Client: The target is a zinc finger DksA/TraR C4-type domain-containing protein from Streptomyces.

Target sequence: MVNQQIIGDPGTRLSPEDLAALRENLREQRLFREEQLRRITARPTGDGPEPGRGTAERTEVAVRLAASARMVLADVEAALDRMDEGTYGSCHLCRGPVARERLLIVPQARYCARCQQVREAGR

Starting nanobody: DVQLVESGGGLVQPGGSLRLSCAASGFSIYASKMGWFRQAPGKEREFIGAILVILNKPFYAISEKGRFTISRDNSKNTLYLQMNSLRPEDTAVYYCAKVRYNPYTRTFDTAYWGQGTLVTVSS

Co-folded model of the target and the binder:
């Protein structure tokens, strides 16, 4: 099976320099999200002097923050794996290219814009 | 060691222009999403715009459309904010930051703010 990281016009192809920069970006985001999750899960205490106020809200905020951070981290790790395997930039659904501009905004994206829309519409 | 140093602020008359600089060291701005923020006295910090990994193509908050231009010079590892047609309400401390986009919350996360550079627009 031929590994294709990017298919498209020369002006939309990721260069080796682009891939190196995106890998650096993904590695940095992995470190950031790992630390974010450590802070959320290692928090020792709600030992504020104010009993009960905001405890449920703080818990709900922490749960939502951790959930979004875990989702980003999983996507980032999978994107790094795709770079190692030589499949980065291919849509998981249609196998066509993920646009360069989309990857520059969301380097961890798994789907091209069209397939992402189809998935969201089929909810 | 990572540093962001903003400069170029000062006093300027309404209708004037100013170019802010942000010198980065310890990391490559080419591999990073970089943003500009400002905070007027007594107000919350406000997002101005950001520039994407690799591309020299920025995007802006709607309220700043047309007056501000973000650019970077990768050879100097420096980010710029060109501000034109300045108004008194643009008076604020201006900060650059390395940002990380979270597509699940549609927010830009940052962990660090430098001391910033003050822009005063007054006749």
């Amino acid at each position: 099976m031929v590994n294709q990281q990017i298919i498209g016009d020369p002006g939309t192809r990721l260069s080796p320099e682009d891939l190196a920069a995106l890998r650096e970006n993904l590695r940095e985001q992995r470190l950031f999200r790992e630390e974010q999750l450590r802070r959320i899960t290692a928090r020792p205490t709600g030992d504020g002097p104010e009993p009960g106020r905001g405890t449920a809200e703080r818990t709900e905020v922490a749960v939502r923050l951790a959930a979004s951070a875990r989702m980003v981290l999983a996507d980032v790790e999978a994107a790094l794996d795709r770079m190692d395997e030589g499949t980065y930039g291919s849509c998981h659904l249609c196998r066509g290219p993920v646009a360069r501009e989309r990857l520059l905004i969301v380097p961890q994206a798994r789907y091209c814009a069209r397939c992402q829309q189809v998935r969201e519409a089929g909810r | 060691d990572v540093q962001l140093v903003e400069s170029g602020g000062g006093l300027v008359q309404p209708g004037g222009s100013l170019r802010l600089s942000c010198a980065a060291s310890g990391f490559s701005i080419y591999a990073s999403k970089m943003g500009w923020f400002r905070q007027a006295p007594g107000k919350e910090r406000e997002f101005i715009g950001a520039i994407l990994v690799i591309l020299n193509k920025p995007f802006y908050a709607i309220s700043e459309k047309g007056r501000f231009t973000i650019s970077r010079d990768n050879s100097k590892n420096t980010l710029y904010l060109q501000m034109n047609s300045l108004r008194p309400e643009d008076t604020a401390v201006y900060y650059c930051a390395k940002v990380r986009y979270n597509p699940y919350t549609r927010t830009f996360d940052t962990a660090y703010w430098g001391q910033g550079t003050l822009v005063t627009v007054s006749s």

Consultant: All the structures and binding outcomes here are computer predictions, not measurements.

Client: The first step is P to Y at position 103, in CDR3, where the proline brushes the target's V72, V106 and Q108. What happens?

Consultant: The variant is predicted to bind more weakly than the start, which remains the current lead. It has no reliable pose, but proline's rigidity may help shape the loop.

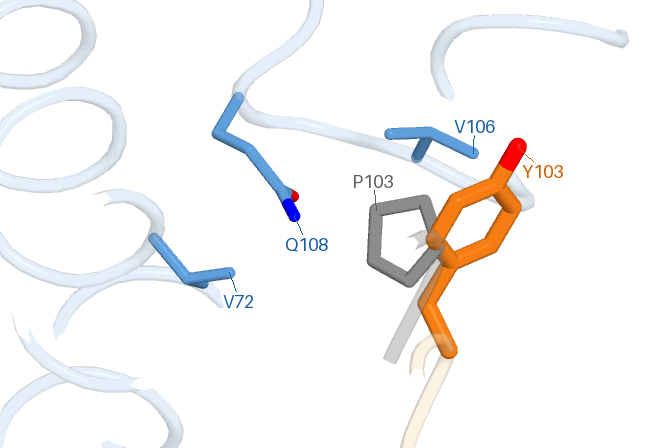
P to Y at position 103, with the old side chain gray, the new one orange and target V72, V106 and Q108 blue. Here and below, any dashes link polar atoms that lie close in one sampled model; the text goes by what most predictions agree on, which may be fewer bonds.

Client: And T to E at position 105? This CDR3 threonine grazes the target's S68.

Consultant: Predicted binding is weaker. The placement is uncertain, so it is only a guess that a longer, charged side chain fits poorly.

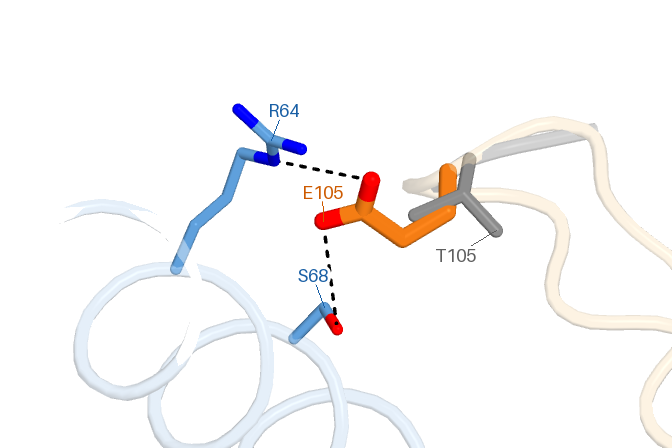
T to E at position 105, with target R64 and S68.

Client: What about K to N at position 98, a CDR3 lysine just reaching the target's E28?

Consultant: It is predicted to bind more weakly, with no dependable pose. Perhaps the positive charge is useful near that glutamate.

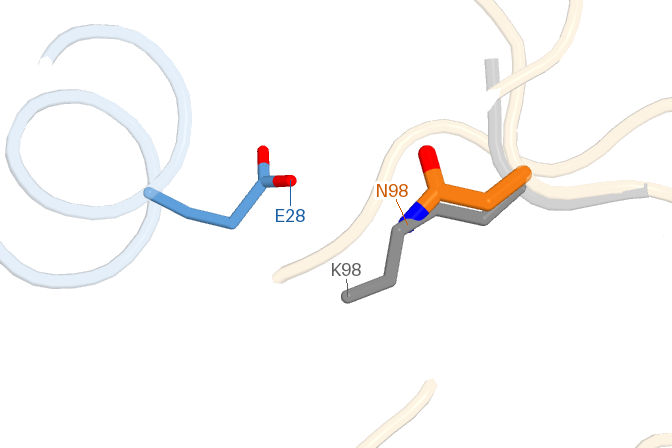
K to N at position 98, overlaid on the earlier design's pose, with target E28.

Client: In CDR1, A31 rests against the target's A21 and E24, and its backbone hydrogen-bonds to N25. How does A to N at position 31 fare?

Consultant: This variant is expected to bind more weakly. Its contacts are unclear, though asparagine may crowd a spot that suits alanine.

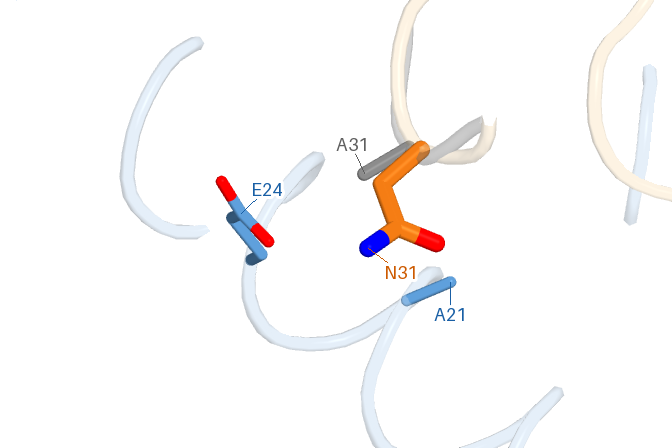
A to N at position 31, overlaid on the earlier pose, with target A21 and E24.

Client: Y104 in CDR3 lies against the target's M71 and V72 and hydrogen-bonds to D75. What of Y to F at position 104?

Consultant: The prediction is weaker binding. Phenylalanine lacks the hydroxyl for that bond, but without a trustworthy pose the cause stays open.

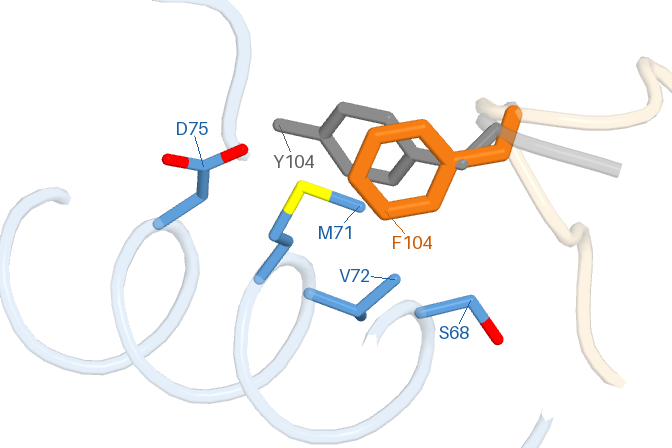
Y to F at position 104, overlaid on the earlier pose, with target S68, M71, V72 and D75.

Client: And Y to L at position 104, replacing that same tyrosine?

Consultant: It too is predicted to bind more weakly and cannot be placed reliably. The starting design, still the current lead, may depend on tyrosine's contacts.

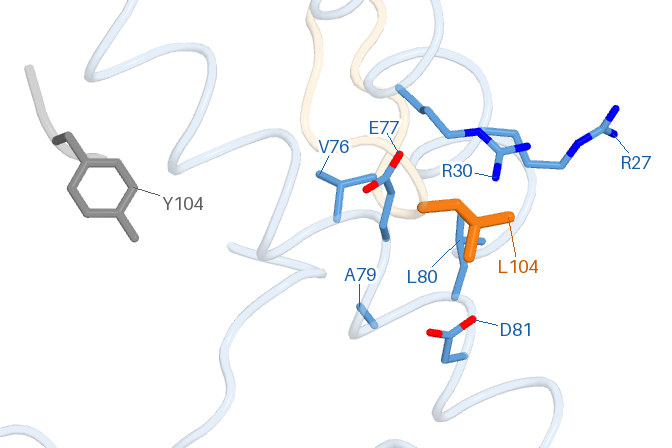
Y to L at position 104, overlaid on the earlier pose, with target residues including V76, E77 and L80.

Client: In CDR2, L55 leans on the target's L104. What does L to M at position 55 do?

Consultant: Modelled binding is weaker and the pose uncertain. Flexible methionine may fit less snugly than branched leucine.

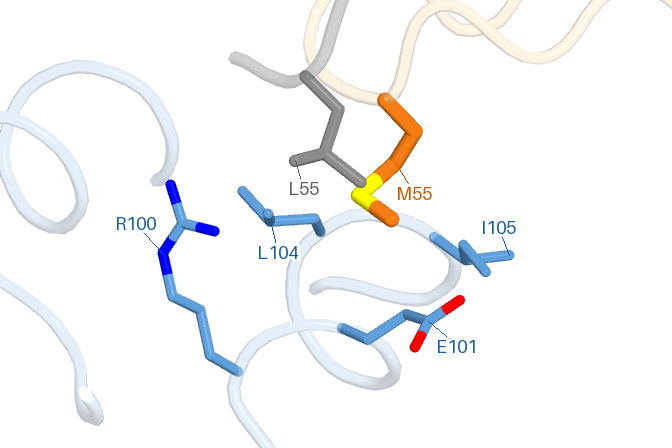
L to M at position 55, with target R100, E101, L104 and I105.

Client: What about P to L at position 103, the proline skimming the target's V72, V106 and Q108?

Consultant: It is predicted to bind more weakly, again without a settled pose. Both replacements are larger and free the backbone, so either size or flexibility could be responsible.

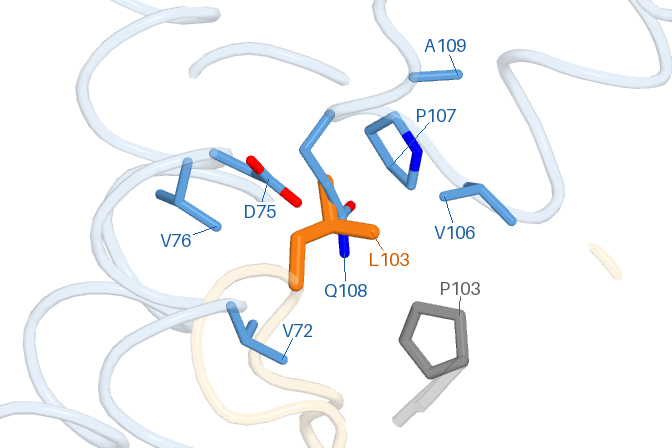
P to L at position 103, overlaid on the earlier pose, with target residues including V72, V106 and Q108.

Client: The binder's R100, in CDR3, forms a salt bridge with the target's E28 and contacts F32. How about R to F at position 100?

Consultant: This variant is predicted to bind far more tightly and becomes the current lead. The ring settles against the target's E28, Q29 and F32, while the binder's Y101 gains a backbone hydrogen bond to target R33. Covering this helix face with a flat, nonpolar ring is probably worth more than the salt bridge.

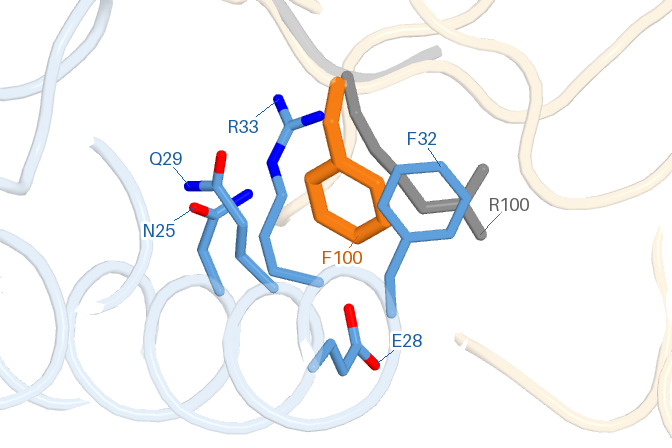
R to F at position 100, with target N25, E28, Q29, F32 and R33.

Client: With F100 carried forward, the next step is R to Y at position 106, a CDR3 residue without lasting target contact.

Consultant: Predicted binding is about the same, so arginine stays. Tyrosine finds no steady partner either, which likely explains it.

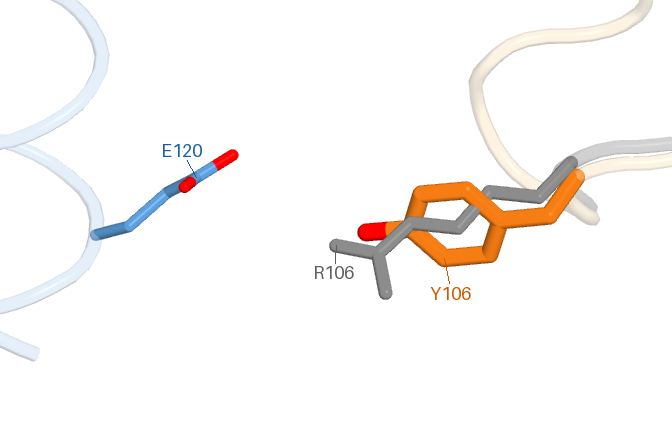
R to Y at position 106, with target E120.

Client: And D to A at position 109? This CDR3 aspartate meets the target's F32 and forms a salt bridge with R33.

Consultant: The prediction hardly moves, and aspartate stays. Alanine keeps the F32 contact without the bridge, suggesting that the charge pair adds little.

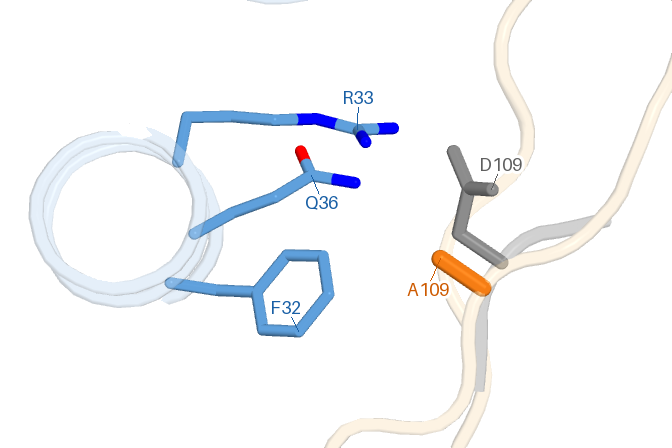
D to A at position 109, with target F32, R33 and Q36.

Client: What about Y to A at position 104, the tyrosine engaging the target's M71, V72 and D75?

Consultant: It is predicted to bind about as tightly as the current lead, which is kept. Alanine only grazes target S68 and M71, and both the D75 bond and binder Y101's bond to R33 disappear. The contacts don't explain this tolerance. The earlier replacements here lacked F100, which may make tyrosine less necessary.

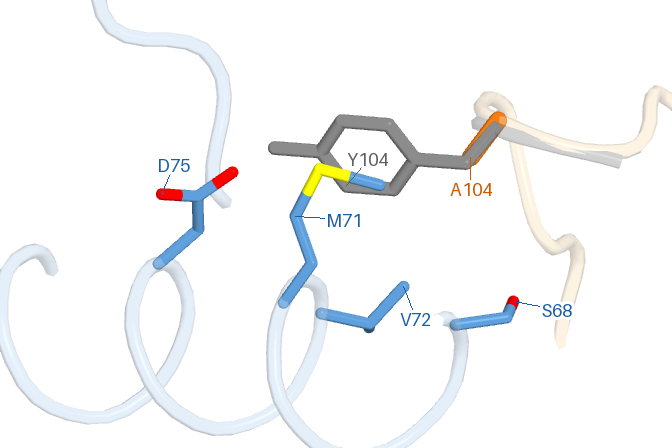
Y to A at position 104, with target S68, M71, V72 and D75.

Client: And R to K at position 106, the arginine with no stable target partner?

Consultant: Expected binding is essentially unchanged, and the mutation is not kept. Lysine also makes no lasting contact, so this position seems peripheral.

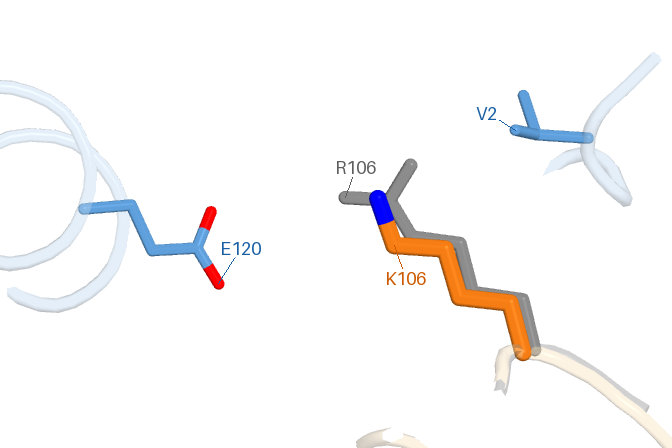
R to K at position 106, with target V2 and E120.

Client: What does F to W at position 100 do, where the ring covers the target's E28, Q29 and F32?

Consultant: The variant is predicted to bind more weakly, so phenylalanine stays. Tryptophan keeps those contacts and adds target N25, while binder D109 gains a hydrogen bond to target Q36. Those gains don't account for the result; the larger ring may sit less comfortably.

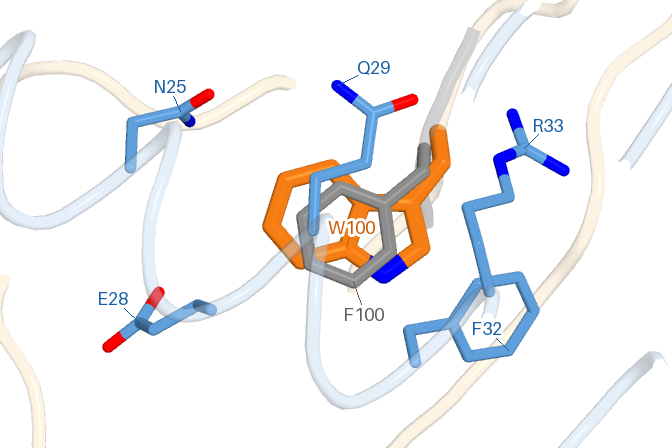
F to W at position 100, with target N25, E28, Q29, F32 and R33.

Client: N102 in CDR3 hydrogen-bonds to the target's S68. How does N to L at position 102 fare?

Consultant: Predicted binding weakens. Leucine only brushes target R33, S68 and V72, and binder Y101 loses its bond to R33. A nonpolar side chain cannot replace the S68 bond, which probably matters.

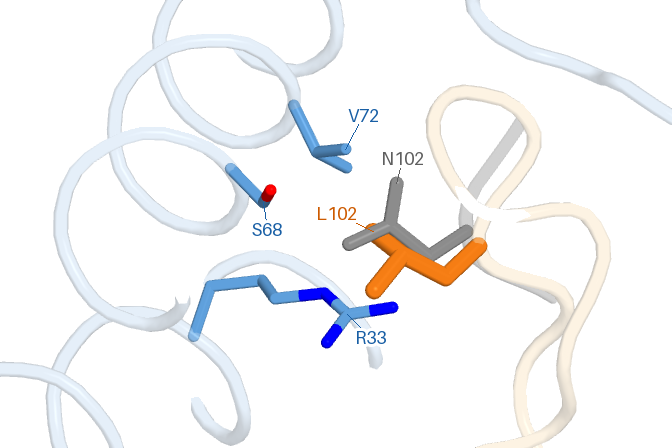
N to L at position 102, with target R33, S68 and V72.

Client: And N to W at position 102, replacing that same partner of S68?

Consultant: It is predicted to bind far more weakly, so asparagine stays. Tryptophan presses against target R33, S68 and V72, but the same hydrogen bonds are missing. Its bulk may also displace the loop.

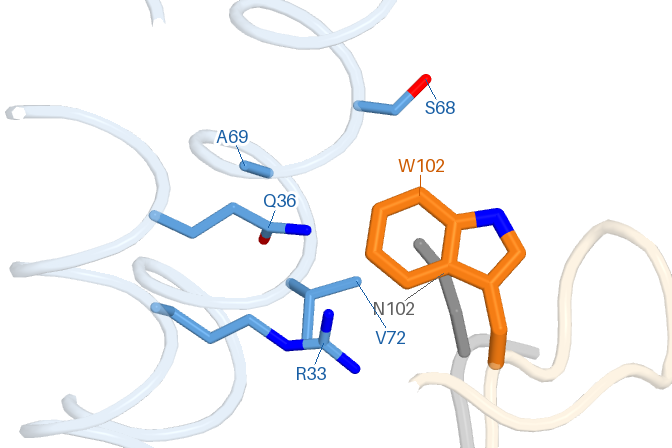
N to W at position 102, with target R33, Q36, S68, A69 and V72.

Client: What about T to A at position 110, a CDR3 threonine lightly touching the target's F32?

Consultant: This variant is predicted to bind more tightly and becomes the current lead. Alanine still only skims F32, while binder F59 takes over from L52 against target I105. The local contacts offer no explanation, though a smaller residue may let the nanobody settle differently.

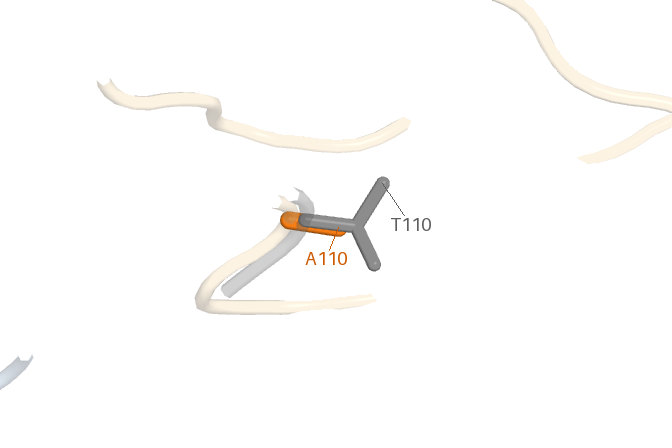
T to A at position 110, with no target residue close enough to draw.

Client: In that lead, K33 of CDR1 hydrogen-bonds to the backbone of the target's L104 and I105 and rests against I105. What of K to F at position 33?

Consultant: Predicted binding is comparable, so lysine stays. Phenylalanine loses the bonds but still contacts I105, joined by the binder's L52 and K57. Nonpolar contact may make up the difference.

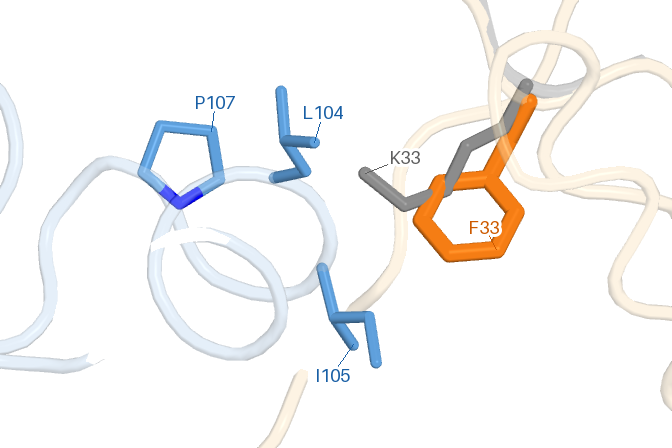
K to F at position 33, with target L104, I105 and P107.

Client: Which design ranks best overall?

Consultant: The one combining R to F at position 100 with T to A at position 110. It is predicted to bind far more tightly than the start, with a confidently modelled interface. Positions are counted sequentially along each chain, not by an antibody scheme.

Final sequence: DVQLVESGGGLVQPGGSLRLSCAASGFSIYASKMGWFRQAPGKEREFIGAILVILNKPFYAISEKGRFTISRDNSKNTLYLQMNSLRPEDTAVYYCAKVFYNPYTRTFDAAYWGQGTLVTVSS

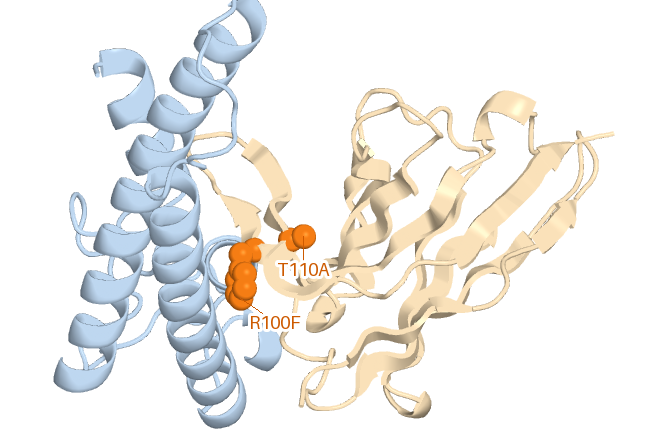
The final complex, with the target pale blue, the binder pale orange and side chains that differ from the start as orange spheres.

Client: So what does this target want from a binder?

Consultant: Above all, the predictions favor phenylalanine at binder position 100, against the target's E28, Q29 and F32, over arginine or the larger tryptophan. They also favor a small hydrogen-bonding residue at 102, facing target S68, and alanine over threonine at 110. On another patch, the binder's L52, I54, L55, F59, Y101 and P103 supply largely nonpolar cover for the target's L104, I105 and V106.

They argue against bulky nonpolar residues at 102. The binder's A31, L55, K98, P103 and T105 look worth keeping, though that evidence comes from uncertain poses in the starting background. Tyrosine at 104 is preferred there too, yet alanine is tolerated alongside F100. Positions 33, 106 and 109 accept the mutations tried, so not every modelled hydrogen bond or salt bridge needs preserving.